The binder covers a largely helical face of a DinB family protein from Bacteroidota. Histidines and tyrosines line the middle of this surface, and arginines stand around it, several on flanking loops. The structures and binding effects described here all come from computation, and none has been measured.

Target sequence: MTLEQIMVKMTFDRWNALMKQFNTVLESLSDEQLQQEISPGRNRGIYLLGHLTAVHDSMIPLLDLGEKLYPEMEETFLRQPDRAAAQMPSAETLRHAWQQVSAVLDGHFAQMQPSDWFLKHTAVSTEDFANEPYRNKLNIIVTRASHLAYHLGQFILIR

Starting binder, a 64-residue minibinder and the initial working design: FRETRRLIEQLAERHGDIADQLRDGFNAFARTGSPIPLKKLKALFEDNGIDWKVFMAVLREDLR

Co-folded model of the target and the binder:
Amino acid sequence: MTLEQIMVKMTFDRWNALMKQFNTVLESLSDEQLQQEISPGRNRGIYLLGHLTAVHDSMIPLLDLGEKLYPEMEETFLRQPDRAAAQMPSAETLRHAWQQVSAVLDGHFAQMQPSDWFLKHTAVSTEDFANEPYRNKLNIIVTRASHLAYHLGQFILIR
Amino acid sequence: FRETRRLIEQLAERHGDIADQLRDGFNAFARTGSPIPLKKLKALFEDNGIDWKVFMAVLREDLR
């Protein structure tokens, strides 16, 4: 195995394990449980599901893989805090969006070559990338794995 | 920096994995006026999919 193949495998083994863990927790929760706050005064599970969906959907253009599936989710779940929007999409709608974004990303990941992951992501300039070559597409997966793990830790608190 | 700090705290709530980096970058800029912490904060935004233009608009309004 090349070093690139090893690094990609290490990263995706962790990403896939986190996605499996999160999906297990999500599938164990009723729609009513999703309406609960992770602890008093904190974000609701339904908001965090929408937030994770919108964050993962944003990876599609960030990795140069196409357009977001749900650009309409940006205002509520990326720009605003929980309870700022007048209405929240249903749990059914958000579970579906989560599944769709996850499936589209998985389809893209299966087609990418190890070397593709060391190209710059779309939000870093060519000039900055020349000076900061670690700001590549694989780094996006590493940071989103961190983000997913953080919110997974919150999700397990829902009762 | 009232509105800018409010935005940093809202972002830290939604991006808890980088909350300290968000706060430290903003606090260093607020304390010194140096462009170096601001450049680091911009890179953090770009790598985490957070809209830098919205942040800069809020910052510019606070500085008026």
């Amino acid at each position: 195995m090349t070093l690139e193949q090893i690094m990609v495998k290490m990263t995706f083994d962790r990403w896939n394990a986190l996605m499996k863990q999160f999906n297990t927790v999500l599938e164990s929760l009723s729609d009513e449980q999703l309406q609960q706050e992770i602890s008093p005064g904190r974000n609701r599970g339904i908001y965090l599901l929408g937030h994770l969906t919108a964050v993962h959907d944003s990876m599609i253009p960030l990795l140069d893989l196409g357009e977001k599936l749900y650009p309409e989710m940006e205002e509520t779940f990326l720009r605003q805090p929980d309870r700022a929007a007048a209405q929240m999409p249903s749990a059914e709608t958000l579970r579906h969006a989560w599944q769709q974004v996850s499936a589209v990303l998985d389809g893209h990941f299966a087609q990418m070559q190890p070397s593709d992951w060391f190209l710059k992501h779309t939000a870093v300039s060519t000039e900055d990338f020349a000076n900061e070559p670690y700001r590549n597409k694989l780094n996006i997966i590493v940071t989103r794995a961190s983000h997913l793990a953080y919110h997974l830790g919150q999700f397990i608190l829902i009762r | 920096f009232r509105e800018t700090r409010r935005l940093i705290e809202q972002l830290a709530e939604r991006h808890g994995d980088i909350a300290d980096q968000l706060r430290d970058g903003f606090n260093a800029f607020a304390r010194t006026g140096s462009p170096i912490p601001l450049k680091k904060l911009k890179a953090l935004f770009e790598d985490n999919g957070i809209d830098w233009k919205v942040f800069m608009a809020v910052l510019r309004e606070d500085l008026r």

The first design combines R14M, D17K and E46D. Binder Arg14, in helix 1, lies against target Tyr47 and His51. Its side chain hydrogen-bonds to the target's Leu78 backbone, and its own backbone to target His51, His147 and His151. Binder Asp17, in the following loop, rests on target Ser146 and His147, while Glu46, in helix 3, contacts target Ala123 and pairs with Arg135. Predicted binding is greatly reduced, with no reliable placement of the binder. Methionine cannot donate arginine's side-chain hydrogen bond, which may contribute.

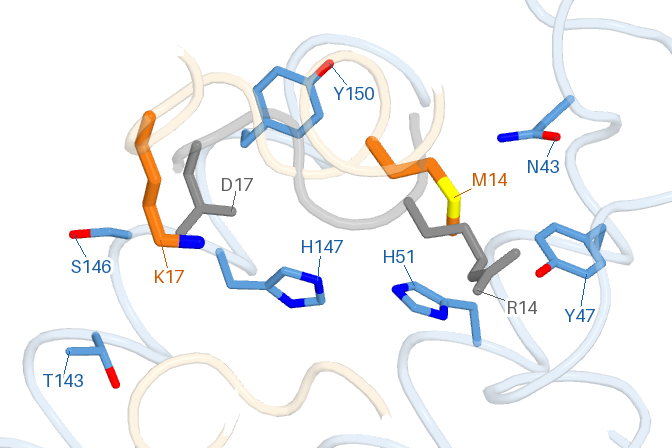
R14M and D17K near target Tyr47, His51 and His147, with old side chains gray, new ones orange and target residues blue. These views use one predicted model apiece and draw its polar contacts as dashes; some don't hold up in repeat predictions, and the text doesn't count them.

Again from the start come R14K, D17T and N48K. Binder Asn48, in helix 3, hydrogen-bonds through its backbone to target Arg144. This design ranks far lower and finds no convincing position. Lysine keeps the charge at 14 but lacks the flat guanidinium group, and at 48 it could repel the target's arginine.

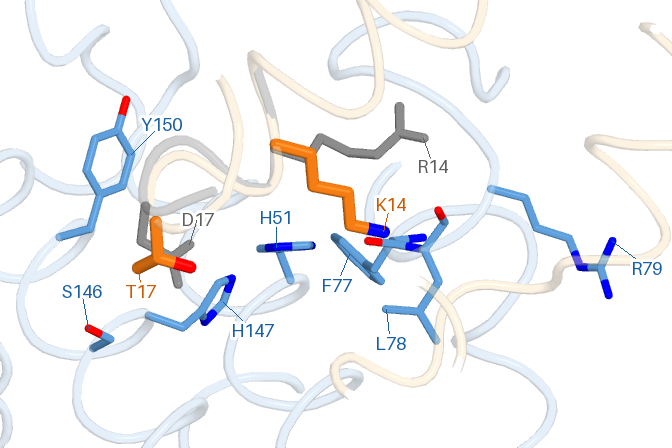
R14K and D17T, laid onto the earlier pose, near target His51, Leu78 and His147.

E46D, D47Y and G49A alter the end of helix 3 and the next loop. Binder Asp47 forms a salt bridge with target Arg135 and hydrogen-bonds to His121 and, through its backbone, Arg144; binder Gly49 only grazes that last arginine. The predicted loss is large, and the binding mode is uncertain. Removing one acid and shortening its neighbor plausibly loosens the hold on target Arg135.

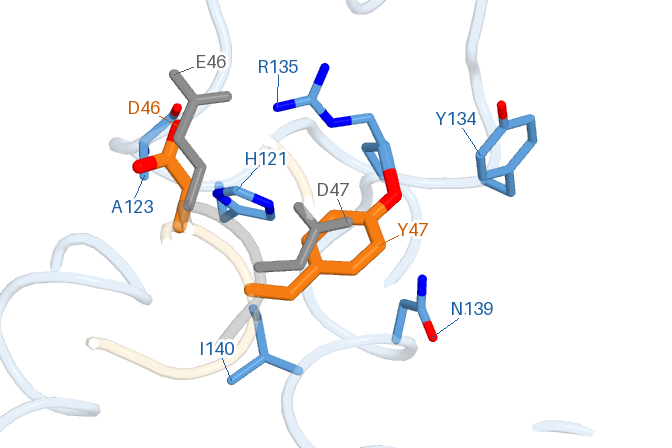
D47Y and E46D near target His121, Ala123 and Arg135.

Q10H, D47A and D51S replace a helix 1 glutamine that brushes target Pro81, the aspartate at target Arg135, and a loop aspartate paired with target Arg79. Predicted binding is much weaker, with no dependable model of the complex. Giving up both salt bridges is a likely cause.

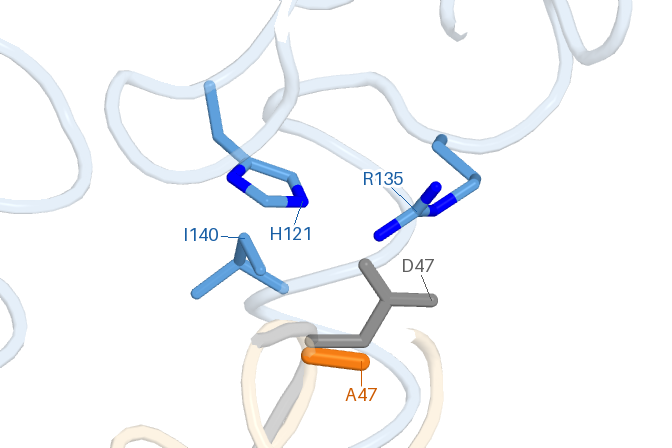
D47A, laid onto the earlier pose, beside target His121, Arg135 and Ile140.

Next are E13D, D51R and V54F. Binder Glu13, in helix 1, pairs with target Arg42. Binder Asp51 pairs with target Arg79 but sits near the like-charged Glu74, and Val54, in helix 4, skims that same arginine. Predicted binding is improved, and this becomes the working design. The new Asp13 keeps the salt bridge and adds a hydrogen bond to target Asn43, Arg51 pairs with target Glu74, and Phe54 makes only light contact. Binder Arg14 trades its contact with target Tyr47 for a hydrogen bond to the Arg79 backbone. Relieving the repulsion at 51 may help, though no mutation is tested alone.

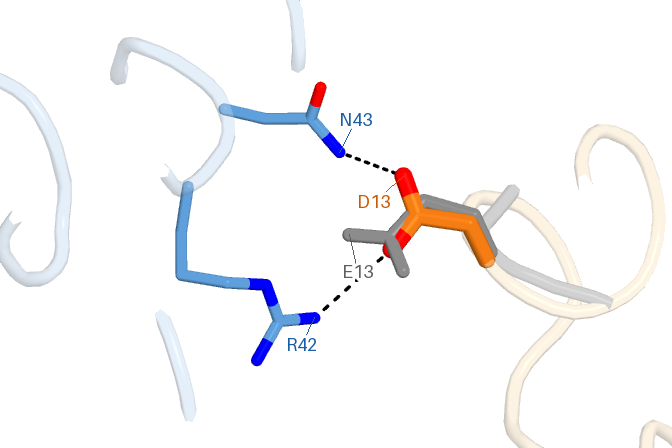
E13D beside target Arg42 and Asn43.

E46D, D47E and N48S then change the helix 3 residues facing target Arg135 and Arg144. The design is predicted to bind far worse and cannot be placed with confidence. Every charge is conserved, so side-chain length and shape probably matter here.

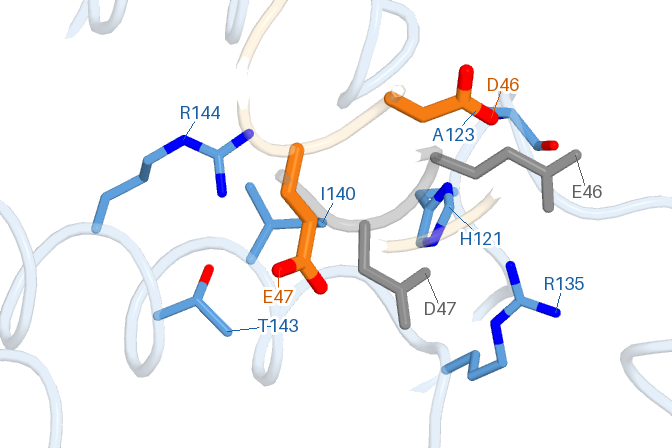
D47E and E46D, laid onto the earlier pose, near target His121, Arg135 and Arg144.

R14K, G49A and F54L replace the arginine bonded to the target's Leu78 and Arg79 backbone, the glycine near target Arg144, and the phenylalanine near target Arg79. This ranks far lower, without a settled position. Lysine may be unable to reproduce arginine's hydrogen bonds, and alanine may strain the loop.

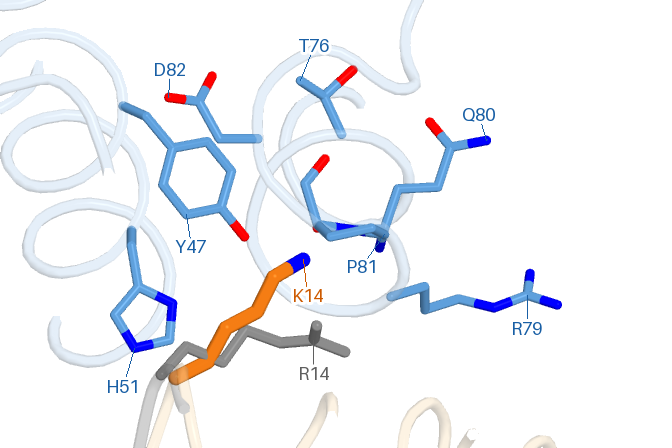
R14K, laid onto the earlier pose, near target Tyr47, His51 and Arg79.

In Q10Y, D13G and A43R, the outgoing glutamine rests on target Pro81, the aspartate engages target Arg42 and Asn43, and the alanine, in helix 3, lies at the edge of target Arg135. A large predicted loss follows, with no trustworthy arrangement of the chains. Glycine removes an acid and tends to destabilize helices, while the added arginine could meet a like charge.

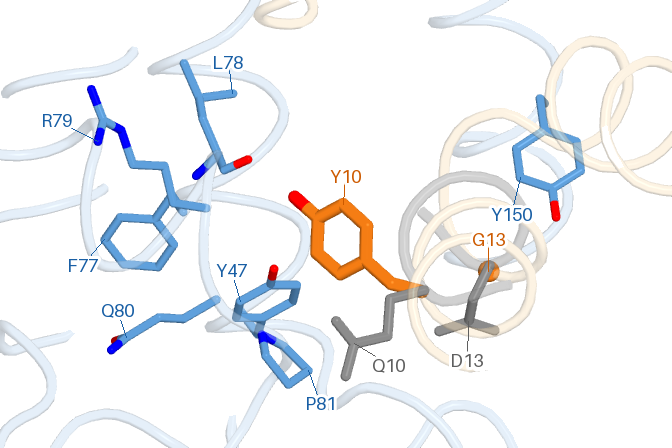
Q10Y and D13G near target Tyr47, Pro81 and Tyr150.

G16A, D17W and A43V enlarge a loop glycine just touching target Tyr150, the aspartate on target Ser146 and His147, and the alanine near target Arg135. Predicted binding is sharply reduced, and the placement is unreliable. Crowding is possible, but there are no dependable contacts to confirm it.

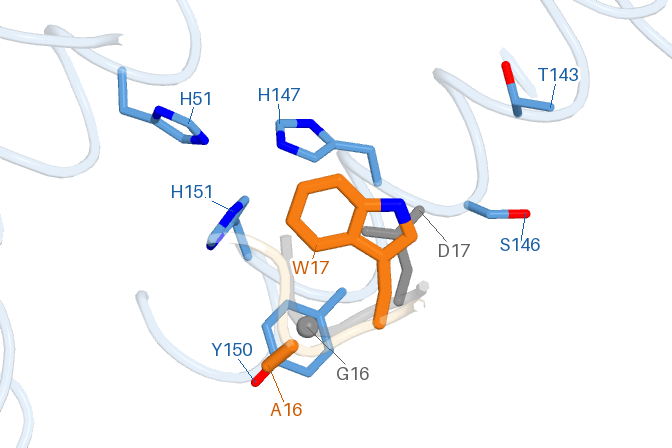
D17W and G16A near target Ser146, His147 and Tyr150.

R14I, A43G and D47E revisit the arginine at target His51 and the alanine and aspartate at target Arg135. Predicted binding is again much weaker. Binder Ile14 still touches target His51, but the hydrogen bonds from this position are gone, as are those from binder Asp13 to target Asn43 and binder Asn48 to target Arg144. The new Glu47 retains the aspartate's partners, so position 14 is the stronger suspect.

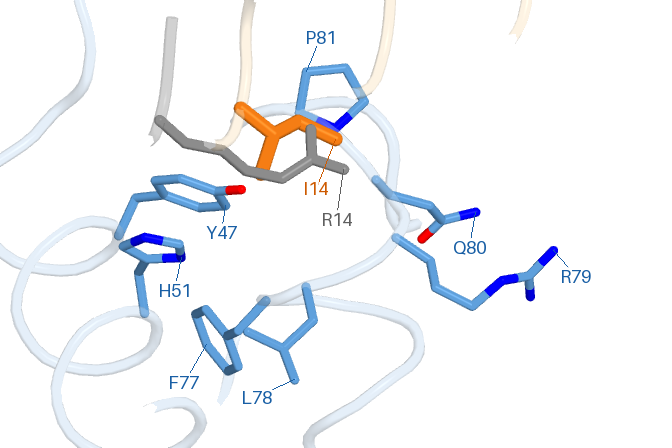
R14I near target Tyr47, His51 and Leu78.

D13E and R51D restore the starting residues at positions now paired with target Arg42 and Glu74, while H15Y replaces a loop histidine lying against target His51. The design ranks higher and takes over as the working design. Binder Tyr15 spreads across target His51, Val55 and His147. Binder Glu13 keeps the salt bridge and bonds through its backbone to target Tyr150, Asp51 returns to target Arg79, and Arg14 regains target Tyr47 while releasing the Arg79 backbone. The larger ring plausibly fills the site better, and the earlier changes at 13 and 51 prove dispensable in this setting.

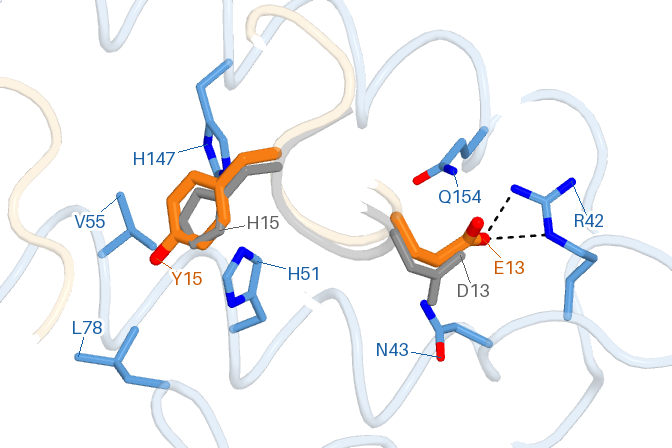
D13E and H15Y near target Arg42, His51, Val55 and His147.

E3N, D17H and F29Y follow. Binder Glu3 and Phe29, in helices 1 and 2, have no lasting target contact; Asp17 rests on target Ser146 and His147 and hydrogen-bonds to the latter's backbone. The result is a predicted gain, and all three mutations enter the working design. Binder His17 keeps both neighbors without that bond, Arg14 gains a hydrogen bond to target Tyr47, and positions 3 and 29 stay clear of the target. A neutral polar ring may suit this spot, though the contacts do not establish the cause.

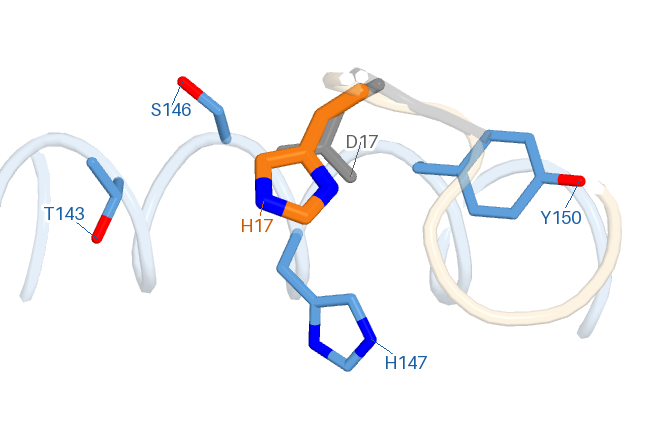
D17H beside target Ser146, His147 and Tyr150.

E13I, Y15F and F54D remove the acid at target Arg42, the hydroxyl of the ring on target His51, Val55 and His147, and the phenyl group now resting on target Arg79. This is predicted to bind worse. Binder Ile13 loses the salt bridge, Phe15 no longer reaches target His147, and Arg14 loses its hydrogen bond to target Tyr47. A new salt bridge from binder Asp54 to target Arg79 apparently fails to compensate.

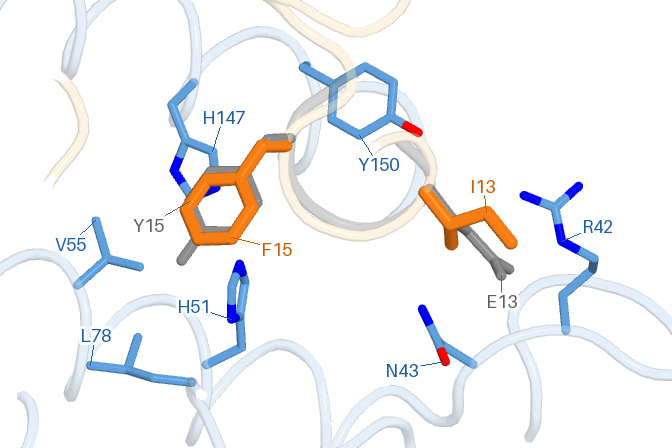
Y15F and E13I near target Arg42, His51, Val55 and His147.

G16L, N48W and D51E add bulk where the binder meets target Tyr150, Arg144 and Arg79, respectively. The design ranks far lower. The binder sits differently, with Leu16 against target Met10, Trp48 making no steady contact, and Glu51 moved to target His121, Arg135 and Asn139. The larger residues probably do not fit the original arrangement.

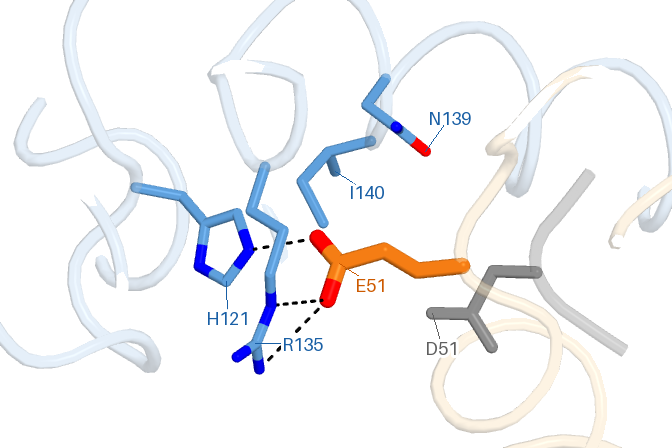
D51E near target His121, Arg135 and Asn139, with the old binder laid onto the new pose.

R14K, A43S and G49K change the arginine bonded to target Tyr47, an alanine whose backbone now bonds to target Arg135, and the glycine near target Arg144. Predicted binding is greatly reduced. Binder Lys14 still reaches the target's Leu78 backbone but loses Tyr47 and the bonds to His51 and His147. Binder Ser43 loses its bond, Lys49 touches target Leu62, and Tyr15 slips off target Val55 and His147. Charge alone seems insufficient at 14, although the other mutations may share responsibility.

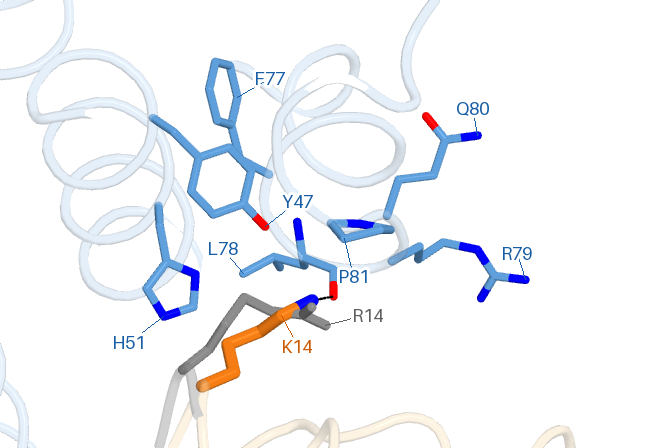
R14K near target Tyr47, His51 and Leu78.

N3K, T4S and P37A alter residues in helices 1 and 3 that have no steady target contact. Predicted binding is essentially unchanged, and the working design stays. The replacements also remain off the interface, and a new salt bridge between binder Lys39 and target Asp128 brings no evident benefit.

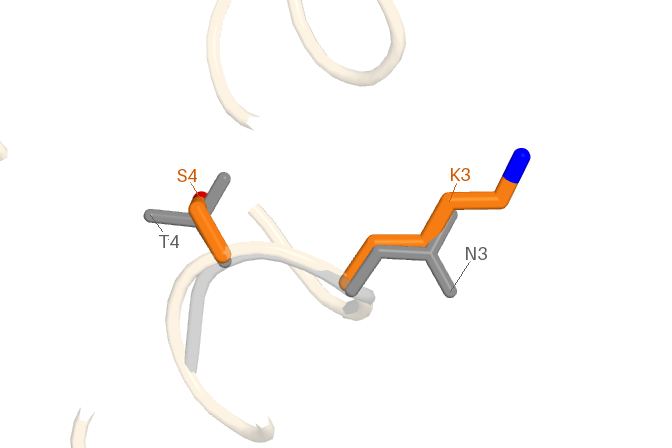
N3K and T4S, with no target residue close enough to be drawn.

Q10F, E13Q and H17F replace the glutamine on target Pro81, the acid at target Arg42, and the histidine on target Ser146 and His147. The predicted loss is large. Binder Phe10 spreads over target Arg79, Gln80 and Pro81, and Phe17 keeps the histidine's neighbors. However, Gln13 makes only glancing contacts, and Arg14 loses its bond to the target's Leu78 backbone. The added nonpolar contact seems a poor exchange for these polar interactions.

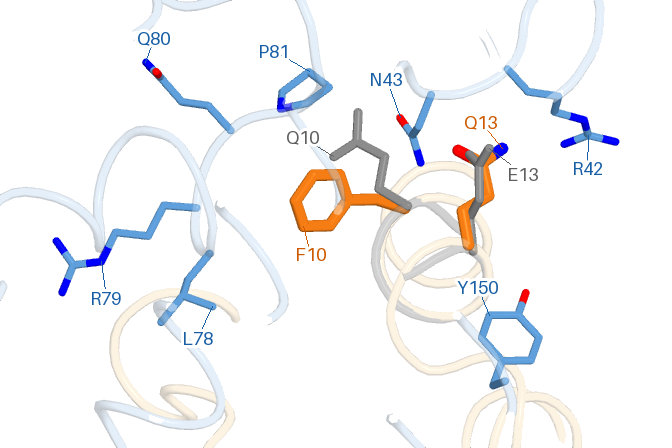
E13Q and Q10F near target Arg42, Arg79 and Pro81.

The best design overall is the one produced by E3N, D17H and F29Y, which also carries H15Y and V54F. It ranks far higher than the start, and its interface is modelled with confidence.

Final sequence: FRNTRRLIEQLAERYGHIADQLRDGFNAYARTGSPIPLKKLKALFEDNGIDWKFFMAVLREDLR

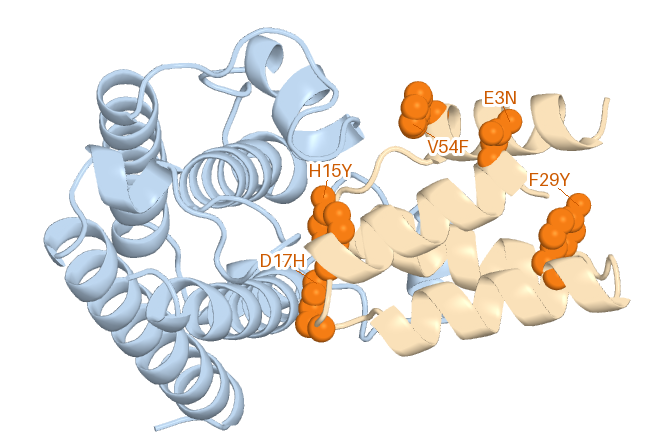
The final complex, with the target pale blue, the binder pale orange and side chains that differ from the start as orange spheres.

The predictions favor a binder that holds two patches, although every mutation was judged in combination. At the histidine-rich patch, they favor binder Arg14 reaching target Tyr47 and the Leu78 backbone, with its own backbone bonded to the target histidines. Around it, they favor tyrosine at 15 across target His51, Val55 and His147, histidine at 17, and an acid at 13 for target Arg42. At the other patch, they favor binder Glu46 and Asp47 against target Arg135, with the backbones of Asp47 and Asn48 meeting target Arg144. Binder Asp51 and Phe54 suit target Arg79, though arginine at 51 can also be accommodated.

Every design that replaces binder Arg14, Glu46, Asp47 or Asn48, even conservatively, is predicted to bind far worse, as is every design that changes Gln10 or Ala43 or enlarges Gly16 or Gly49. The predictions argue for leaving these alone and against removing the charge at 13, while positions 3, 4 and 37, away from the target, appear tolerant.